Student: The target is the Antitoxin SocA-like Panacea domain-containing protein from the Terrabacteria group.

Target sequence: MTIRQFADHVISVSNSKGNGITNLQLQKVMYFALGNYIRENGIDDLVFDVYTEPFEAWTYGPVVRSEYFRHKSFGRYTIRSNGEYNRNYINFDKYILKYMKKSPNELVEESHMHSTWLKNREAILRQVPIEYELEDLSRDFAI

Starting minibinder: NIKELEEQFHDVYEATEEELMKLAREEKAAVAASKGKKDAKEIKKAFKAKREKVVAEADKEIARLSKMIKEEKAKQ

The predicted pose of the binder on its target:
């Protein structure tokens, strides 16, 4: 299992609700779904299997670099892909459904309130590479 | 119409990230060409001001779009 397969799952869930999802929304929804799962379940085998590429802390919050560039051509528009539903990720669906409804600015603002982003803000603006470890996600979502 | 405003958020975010990446490359080059620790420190200070200006302009546009979306939702 991989973060790409998780991203494709998120796209599929969003499309099933007639919503579509943009590249920016995809990145944030993945972040909040994984973080909320960890808060409720801990860092388990599913989390280790999904987290094959870390989130990076970008100016406007967490991004999986490979997935960002994979969908960059869509720009501000919804990703024109069906995605692929994966039953192994069903336990993320309640979080995906919650966060896919939020506006881009709400998603960015919420991610900016987490300590990993806040403590590294100056480095992030200078484009210093900052990656989220799973322990960072556990700590940031523990509230 | 809300979708169009949200698309403009994406434009602002992407354009701002790209400008900050450009400034980071320029800063790295200027520091590499610098003539000592004091010169490098002044260069870094100047680029910090540039980044803050870019972010401040982006924040103004983000605030404007947020207000417009809020007003549009109130009509529905």
């Amino acid at each position: 299992m991989t973060i790409r397969q998780f991203a494709d799952h998120v796209i599929s869930v969003s499309n099933s609700k007639g919503n579509g999802i943009t590249n920016l929304q995809l990145q944030k929804v993945m972040y909040f779904a994984l973080g909320n799962y960890i808060r409720e379940n801990g860092i388990d085998d599913l989390v280790f299997d999904v987290y094959t590429e870390p989130f990076e802390a970008w100016t406007y919050g967490p991004v999986v670099r490979s997935e960002y560039f994979r969908h960059k051509s869509f720009g501000r528009y919804t990703i024109r892909s069906n995605g692929e539903y994966n039953r192994n990720y069903i336990n993320f669906d309640k979080y995906i459904l919650k966060y896919m409804k939020k506006s881009p600015n709400e998603l960015v603002e919420e991610s900016h309130m987490h300590s990993t982003w806040l403590k590294n803000r100056e480095a992030i603006l200078r484009q210093v590479p900052i990656e989220y470890e799973l322990e960072d996600l556990s700590r940031d979502f523990a509230i | 119409n809300i979708k169009e405003l949200e698309e403009q958020f994406h434009d602002v975010y992407e354009a701002t990230e790209e400008e900050l990446m450009k400034l980071a490359r320029e800063e790295k080059a200027a520091v590499a060409a610098s003539k000592g620790k004091k010169d490098a420190k002044e260069i870094k200070k100047a680029f910090k001001a540039k980044r803050e200006k870019v972010v401040a302009e982006a924040d103004k546009e983000i605030a404007r779009l947020s207000k417009m979306i809020k007003e549009e939702k109130a009509k529905q």

All structures and binding outcomes here are computed predictions, not measurements.

What does Glu71→Ala, in the binder's second helix, do?

Tutor: The mutant is about level by the score, so the starting design remains the parent. Neither glutamate nor alanine makes a lasting contact with the target, which suggests that this charge matters little to the interface.

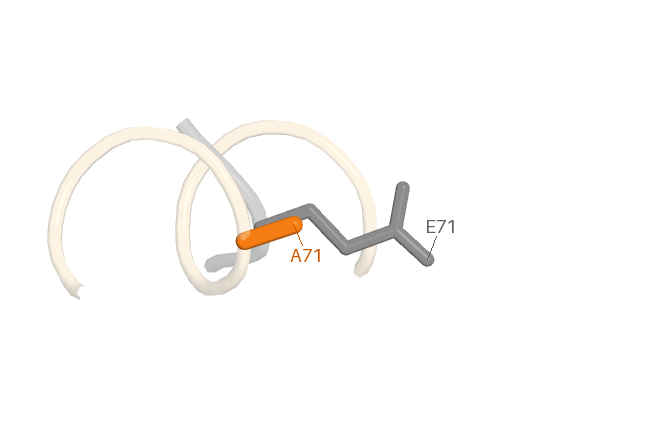
Glu71→Ala, with no target residue near enough to draw; close-ups show the old side chain in gray, the new one in orange and any target residues in blue. Here and below, any dashes link polar atoms that lie close in one sampled model; some don't hold up in repeat predictions, and the text doesn't count them.

Student: What about Thr16→Tyr, in the first helix?

Tutor: Predicted binding is much the same, and the parent stays. Threonine rests against the target's Tyr60, whereas tyrosine lies against the neighboring Thr59. The binder's Glu17 and Leu20 lose their packing with Thr59, so the larger ring seems merely to redistribute contacts.

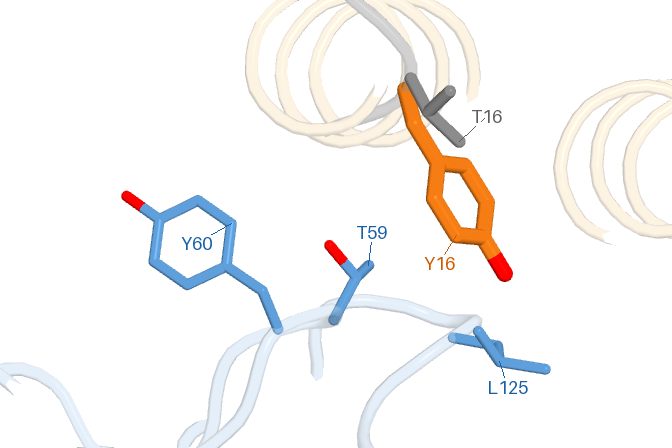
Thr16→Tyr beside the target's Thr59, Tyr60 and Leu125.

Student: How does Phe9→Lys + Leu20→Ala fare?

Tutor: It is a poorer predicted binder and is dropped. In the parent's first helix, Phe9 sits against the target's Asn105 and Leu20 against its Thr59. Their replacements only graze these partners. Lost nonpolar packing is a plausible cause, but neither substitution can be blamed individually.

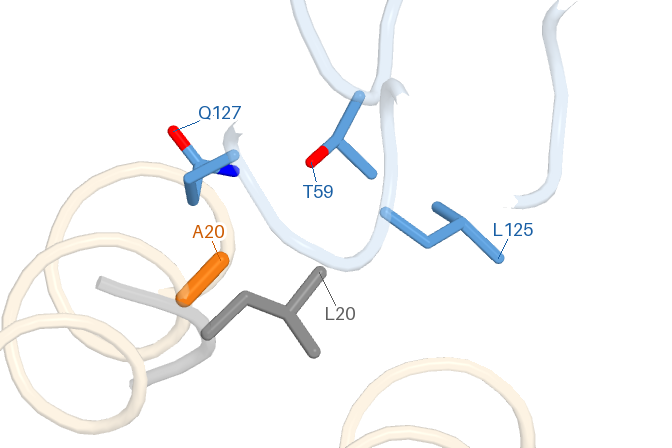
Leu20→Ala with the target's Thr59, Leu125 and Gln127.

Student: And Thr16→Arg?

Tutor: The score hardly moves, so threonine stays. Arginine trades packing against the target's Tyr60 for a hydrogen bond to the backbone of its Thr59, while the binder's Glu17 loses its own bond to that backbone. Gain and loss may cancel.

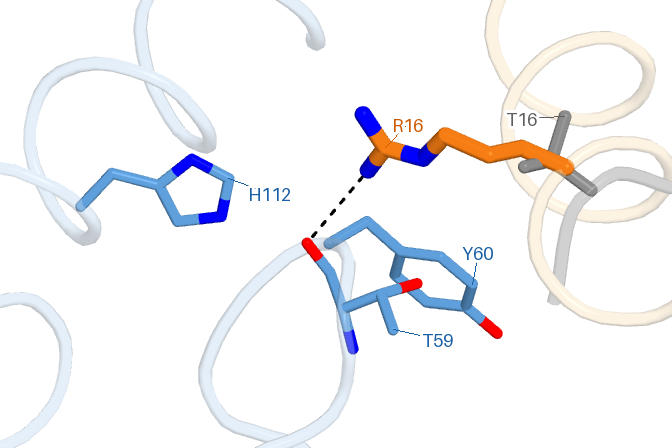
Thr16→Arg near the target's Thr59, Tyr60 and His112.

Student: What happens with Glu7→Gly, early in the first helix?

Tutor: This mutant is superior by the score and becomes the parent. Glutamate lies against the target's Arg76 and Tyr77, while glycine, having no side chain, only brushes Arg76. The binder's Glu4 now forms a salt bridge with that arginine, and its Phe9 reaches the target's Leu24 and Val108. Removing the glutamate may let the helix settle more comfortably against the Arg76 loop.

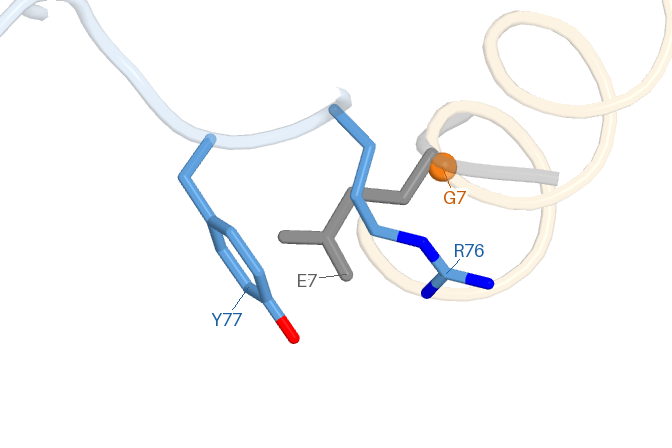
Glu7→Gly beside the target's Arg76 and Tyr77.

Student: How does Gly7→Gln + Ile62→Trp compare with that parent?

Tutor: It is a far poorer predicted binder and is discarded. Glutamine restores packing against the target's Arg76. On the binder's second helix, Ile62 touches the target's Tyr60, while tryptophan extends to its Asn105 and Val108 too. The binder's Phe9 loses contact with the target's Leu24, Pro104 and Val108. The bulky indole may crowd this patch, although its effect is not isolated.

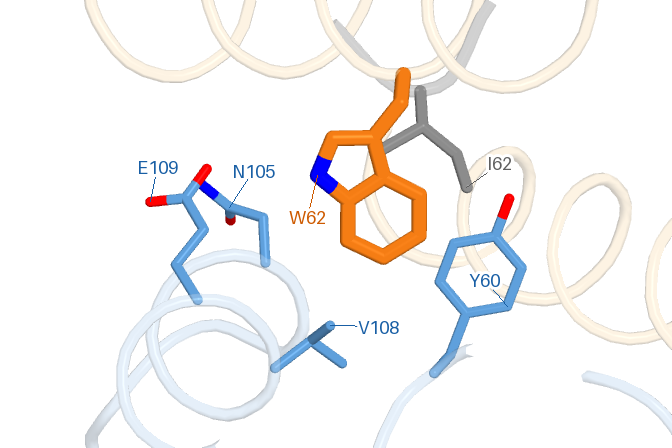
Ile62→Trp among the target's Tyr60, Asn105, Val108 and Glu109.

Student: What of Ala58→Leu + Ile69→Ser, both in the second helix?

Tutor: The pair is inferior by the score, so the parent stands. Alanine skims the target's Tyr60, and leucine, despite its size, only skims Thr59. Isoleucine rests on the target's Asn105, whereas the small, polar serine finds no stable partner. Giving up that packing may be costly, though either substitution could be responsible.

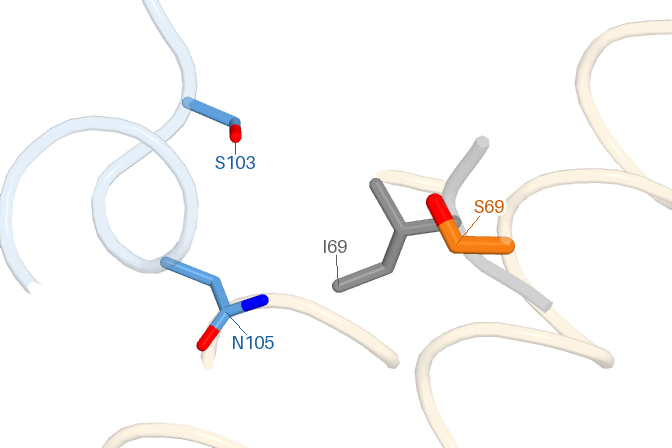
Ile69→Ser with the target's Ser103 and Asn105.

Student: And Gly7→Gln + Glu17→Phe?

Tutor: They leave the score about where it is and are not kept. Glutamine lies against the target's Arg76 and Tyr77. The binder's Glu17, midway along the first helix, nestles against the target's loop of Trp58, Thr59 and Tyr60, hydrogen bonding to the latter two. A phenyl ring cannot make those bonds and has only glancing contacts. Gains elsewhere, including a salt bridge from the binder's Glu27 to the target's Arg126, may compensate.

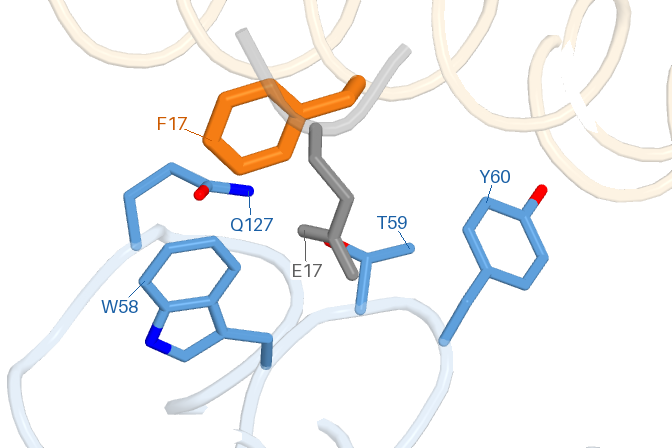
Glu17→Phe near the target's Trp58, Thr59, Tyr60 and Gln127.

Student: What does Glu14→Ile + Lys73→Arg do?

Tutor: It gives a comparable predicted binder, and the parent is unchanged. In the first helix, Glu14 only brushes the target's Tyr68, Lys72 and Gly75, while isoleucine settles against Gly75. Near the binder's end, arginine keeps lysine's salt bridge to the target's Glu106, as expected when one long, positive side chain replaces another.

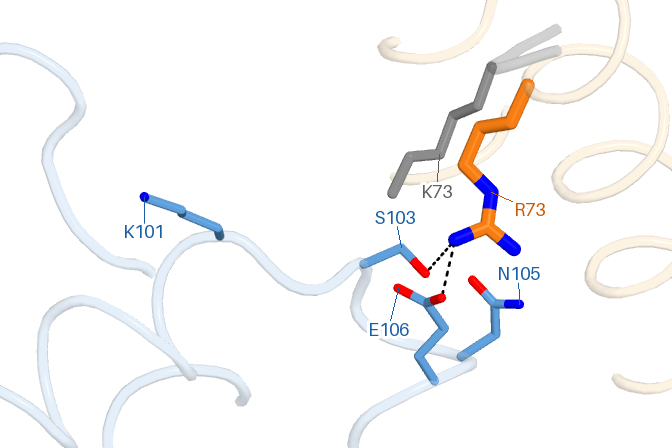
Lys73→Arg with the target's Lys101, Ser103, Asn105 and Glu106.

Student: How about Met21→Lys + Arg51→Ile, one in each helix?

Tutor: This is a better predicted binder, and both substitutions pass into the parent. Binder position 21 switches from the target's Trp58 to its Gln127, a polar neighbor that may suit lysine. The binder's Arg51 lies against the target's Arg126, bringing two positive charges together. Isoleucine keeps that contact without the charge and adds the target's Leu125. Either change could help, and this mutant cannot separate them.

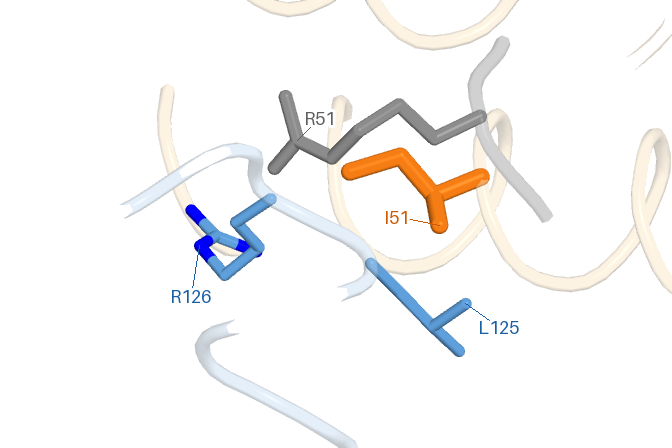
Arg51→Ile beside the target's Leu125 and Arg126.

Student: What follows from Glu17→Tyr?

Tutor: Little changes by the score, and glutamate is retained. Tyrosine still leans on the target's Trp58 but gives up the hydrogen bonds to its Thr59 and Gln127. Those bonds appear dispensable, perhaps because stripping water from a carboxylate offsets much of their benefit.

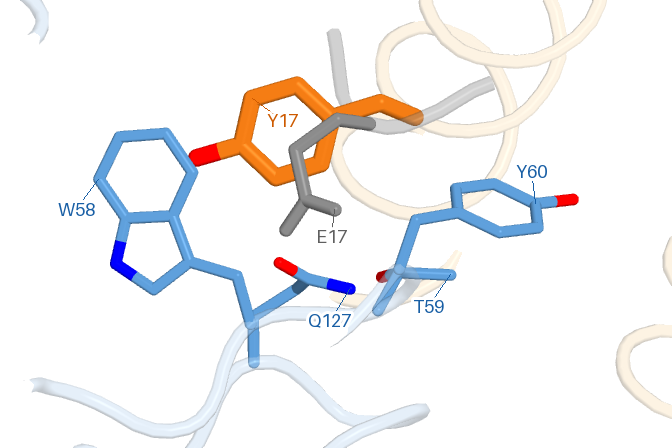
Glu17→Tyr with the target's Trp58, Thr59, Tyr60 and Gln127.

Student: And Phe9→Gln + Ile51→Arg?

Tutor: By the score this mutant is superior, and it takes over as parent. Glutamine touches the target's Asn105 more lightly than phenylalanine does. The restored arginine lies against the target's Leu125 and Arg126, like isoleucine, but brings the like charges together again. These contacts do not explain the gain, and they caution against crediting the earlier one to relief of repulsion.

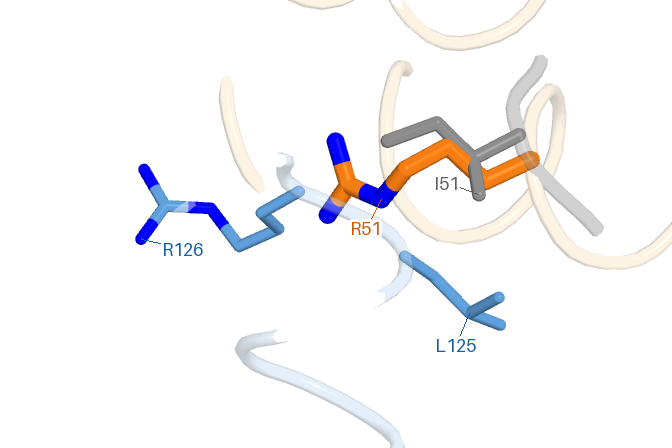
Ile51→Arg beside the target's Leu125 and Arg126.

Student: Where does Lys48→Arg + Arg51→Glu, in the second helix, land?

Tutor: It is inferior by the score and is set aside. Lys48 forms a salt bridge with the target's Glu122, whereas Arg48 sits by the target's positive Arg126. Glu51 touches Arg126 without forming a salt bridge and lacks arginine's contact with the target's Leu125. Either loss could matter, and placing opposite charges nearby evidently does not ensure that they pair.

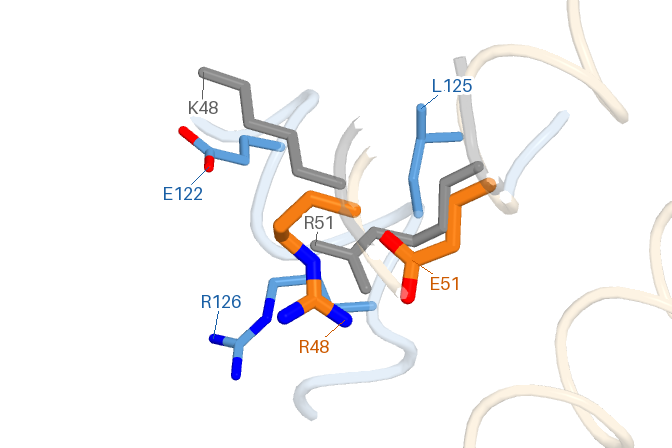
Lys48→Arg + Arg51→Glu with the target's Glu122, Leu125 and Arg126.

Student: What about Glu27→Asp, in the first helix?

Tutor: It is about as good a predicted binder as the parent, which stays. Aspartate is one methylene shorter and loses the salt bridge to the target's Arg126, suggesting that this bridge contributes little.

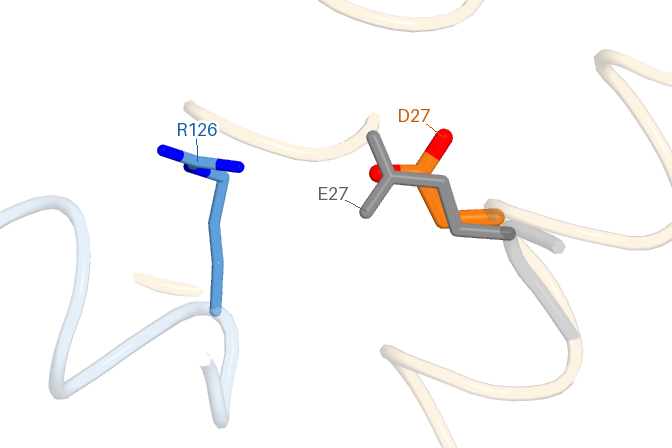
Glu27→Asp near the target's Arg126.

Student: How does Glu6→Asn turn out?

Tutor: The score is essentially unchanged, so it is not adopted. Both side chains rest against the target's Pro104 from early in the binder's first helix, a contact that apparently needs no charge.

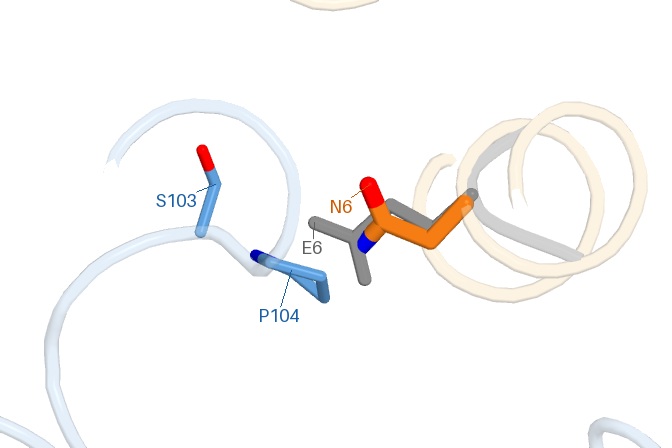
Glu6→Asn beside the target's Ser103 and Pro104.

Student: And Gln8→Asn, in the same helix?

Tutor: It roughly ties by the score, and the parent keeps glutamine. Gln8 only grazes the target's Arg76, while the shorter asparagine hydrogen bonds to it. That bond may do little more than replace one with water.

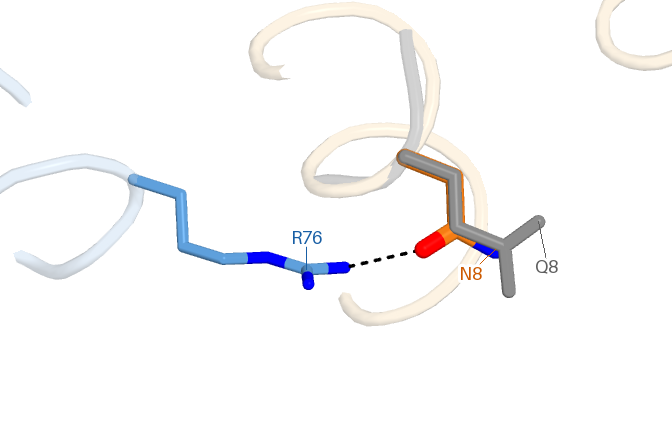
Gln8→Asn with the target's Arg76.

Student: Which design is best overall?

Tutor: The current parent, a far better predicted binder than the start, with a confidently modelled interface. It carries Glu7→Gly + Phe9→Gln + Met21→Lys, with position 51 back at its original arginine.

Final sequence: NIKELEGQQHDVYEATEEELKKLAREEKAAVAASKGKKDAKEIKKAFKAKREKVVAEADKEIARLSKMIKEEKAKQ

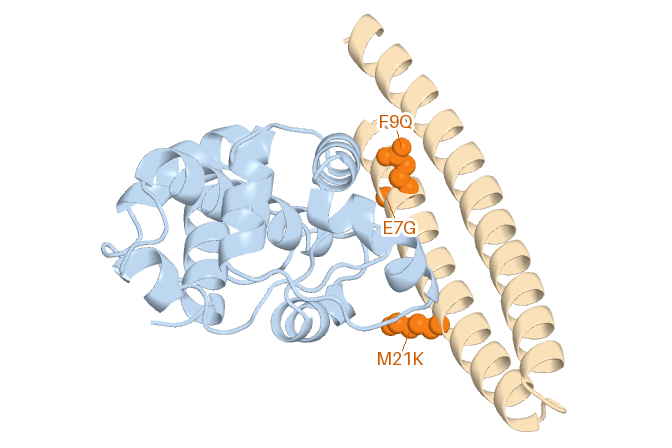
The whole final complex, with the target pale blue, the binder pale orange and side chains that differ from the start as orange spheres.

Student: So what does this target want from a binder?

Tutor: The predictions favor a first helix that lays rings and nonpolar groups against the target. The binder's His10 and Tyr13 cover the target's Leu24, Tyr13 also meets its Tyr60 and Val108, and Leu20 rests on its Thr59. From the second helix, Val55 meets the target's Leu125 and Ile62 its Tyr60. Complementary charges accompany this packing: the binder's Glu4 and Asp11 pair with the target's Arg76, Lys48 with its Glu122, and Glu52 with its Arg121. None of these binder positions is varied alone, so their importance is inferred.

The clearest single preference is glycine over glutamate at binder position 7. Polar Gln9 and Lys21 belong to the best combination, though each arrives with another substitution. Binder positions 6, 8, 16, 17, 27 and 71 tolerate the replacements tried, even when a hydrogen bond or salt bridge disappears.

The changes to avoid are seen only in pairs: Lys9 with Ala20, Gln7 with Trp62, Leu58 with Ser69, and Arg48 with Glu51. Read cautiously, the predictions favor a binder that keeps substantial aliphatic side chains at 20 and 69, lysine at 48 alongside arginine at 51, and a moderately sized nonpolar residue at 62.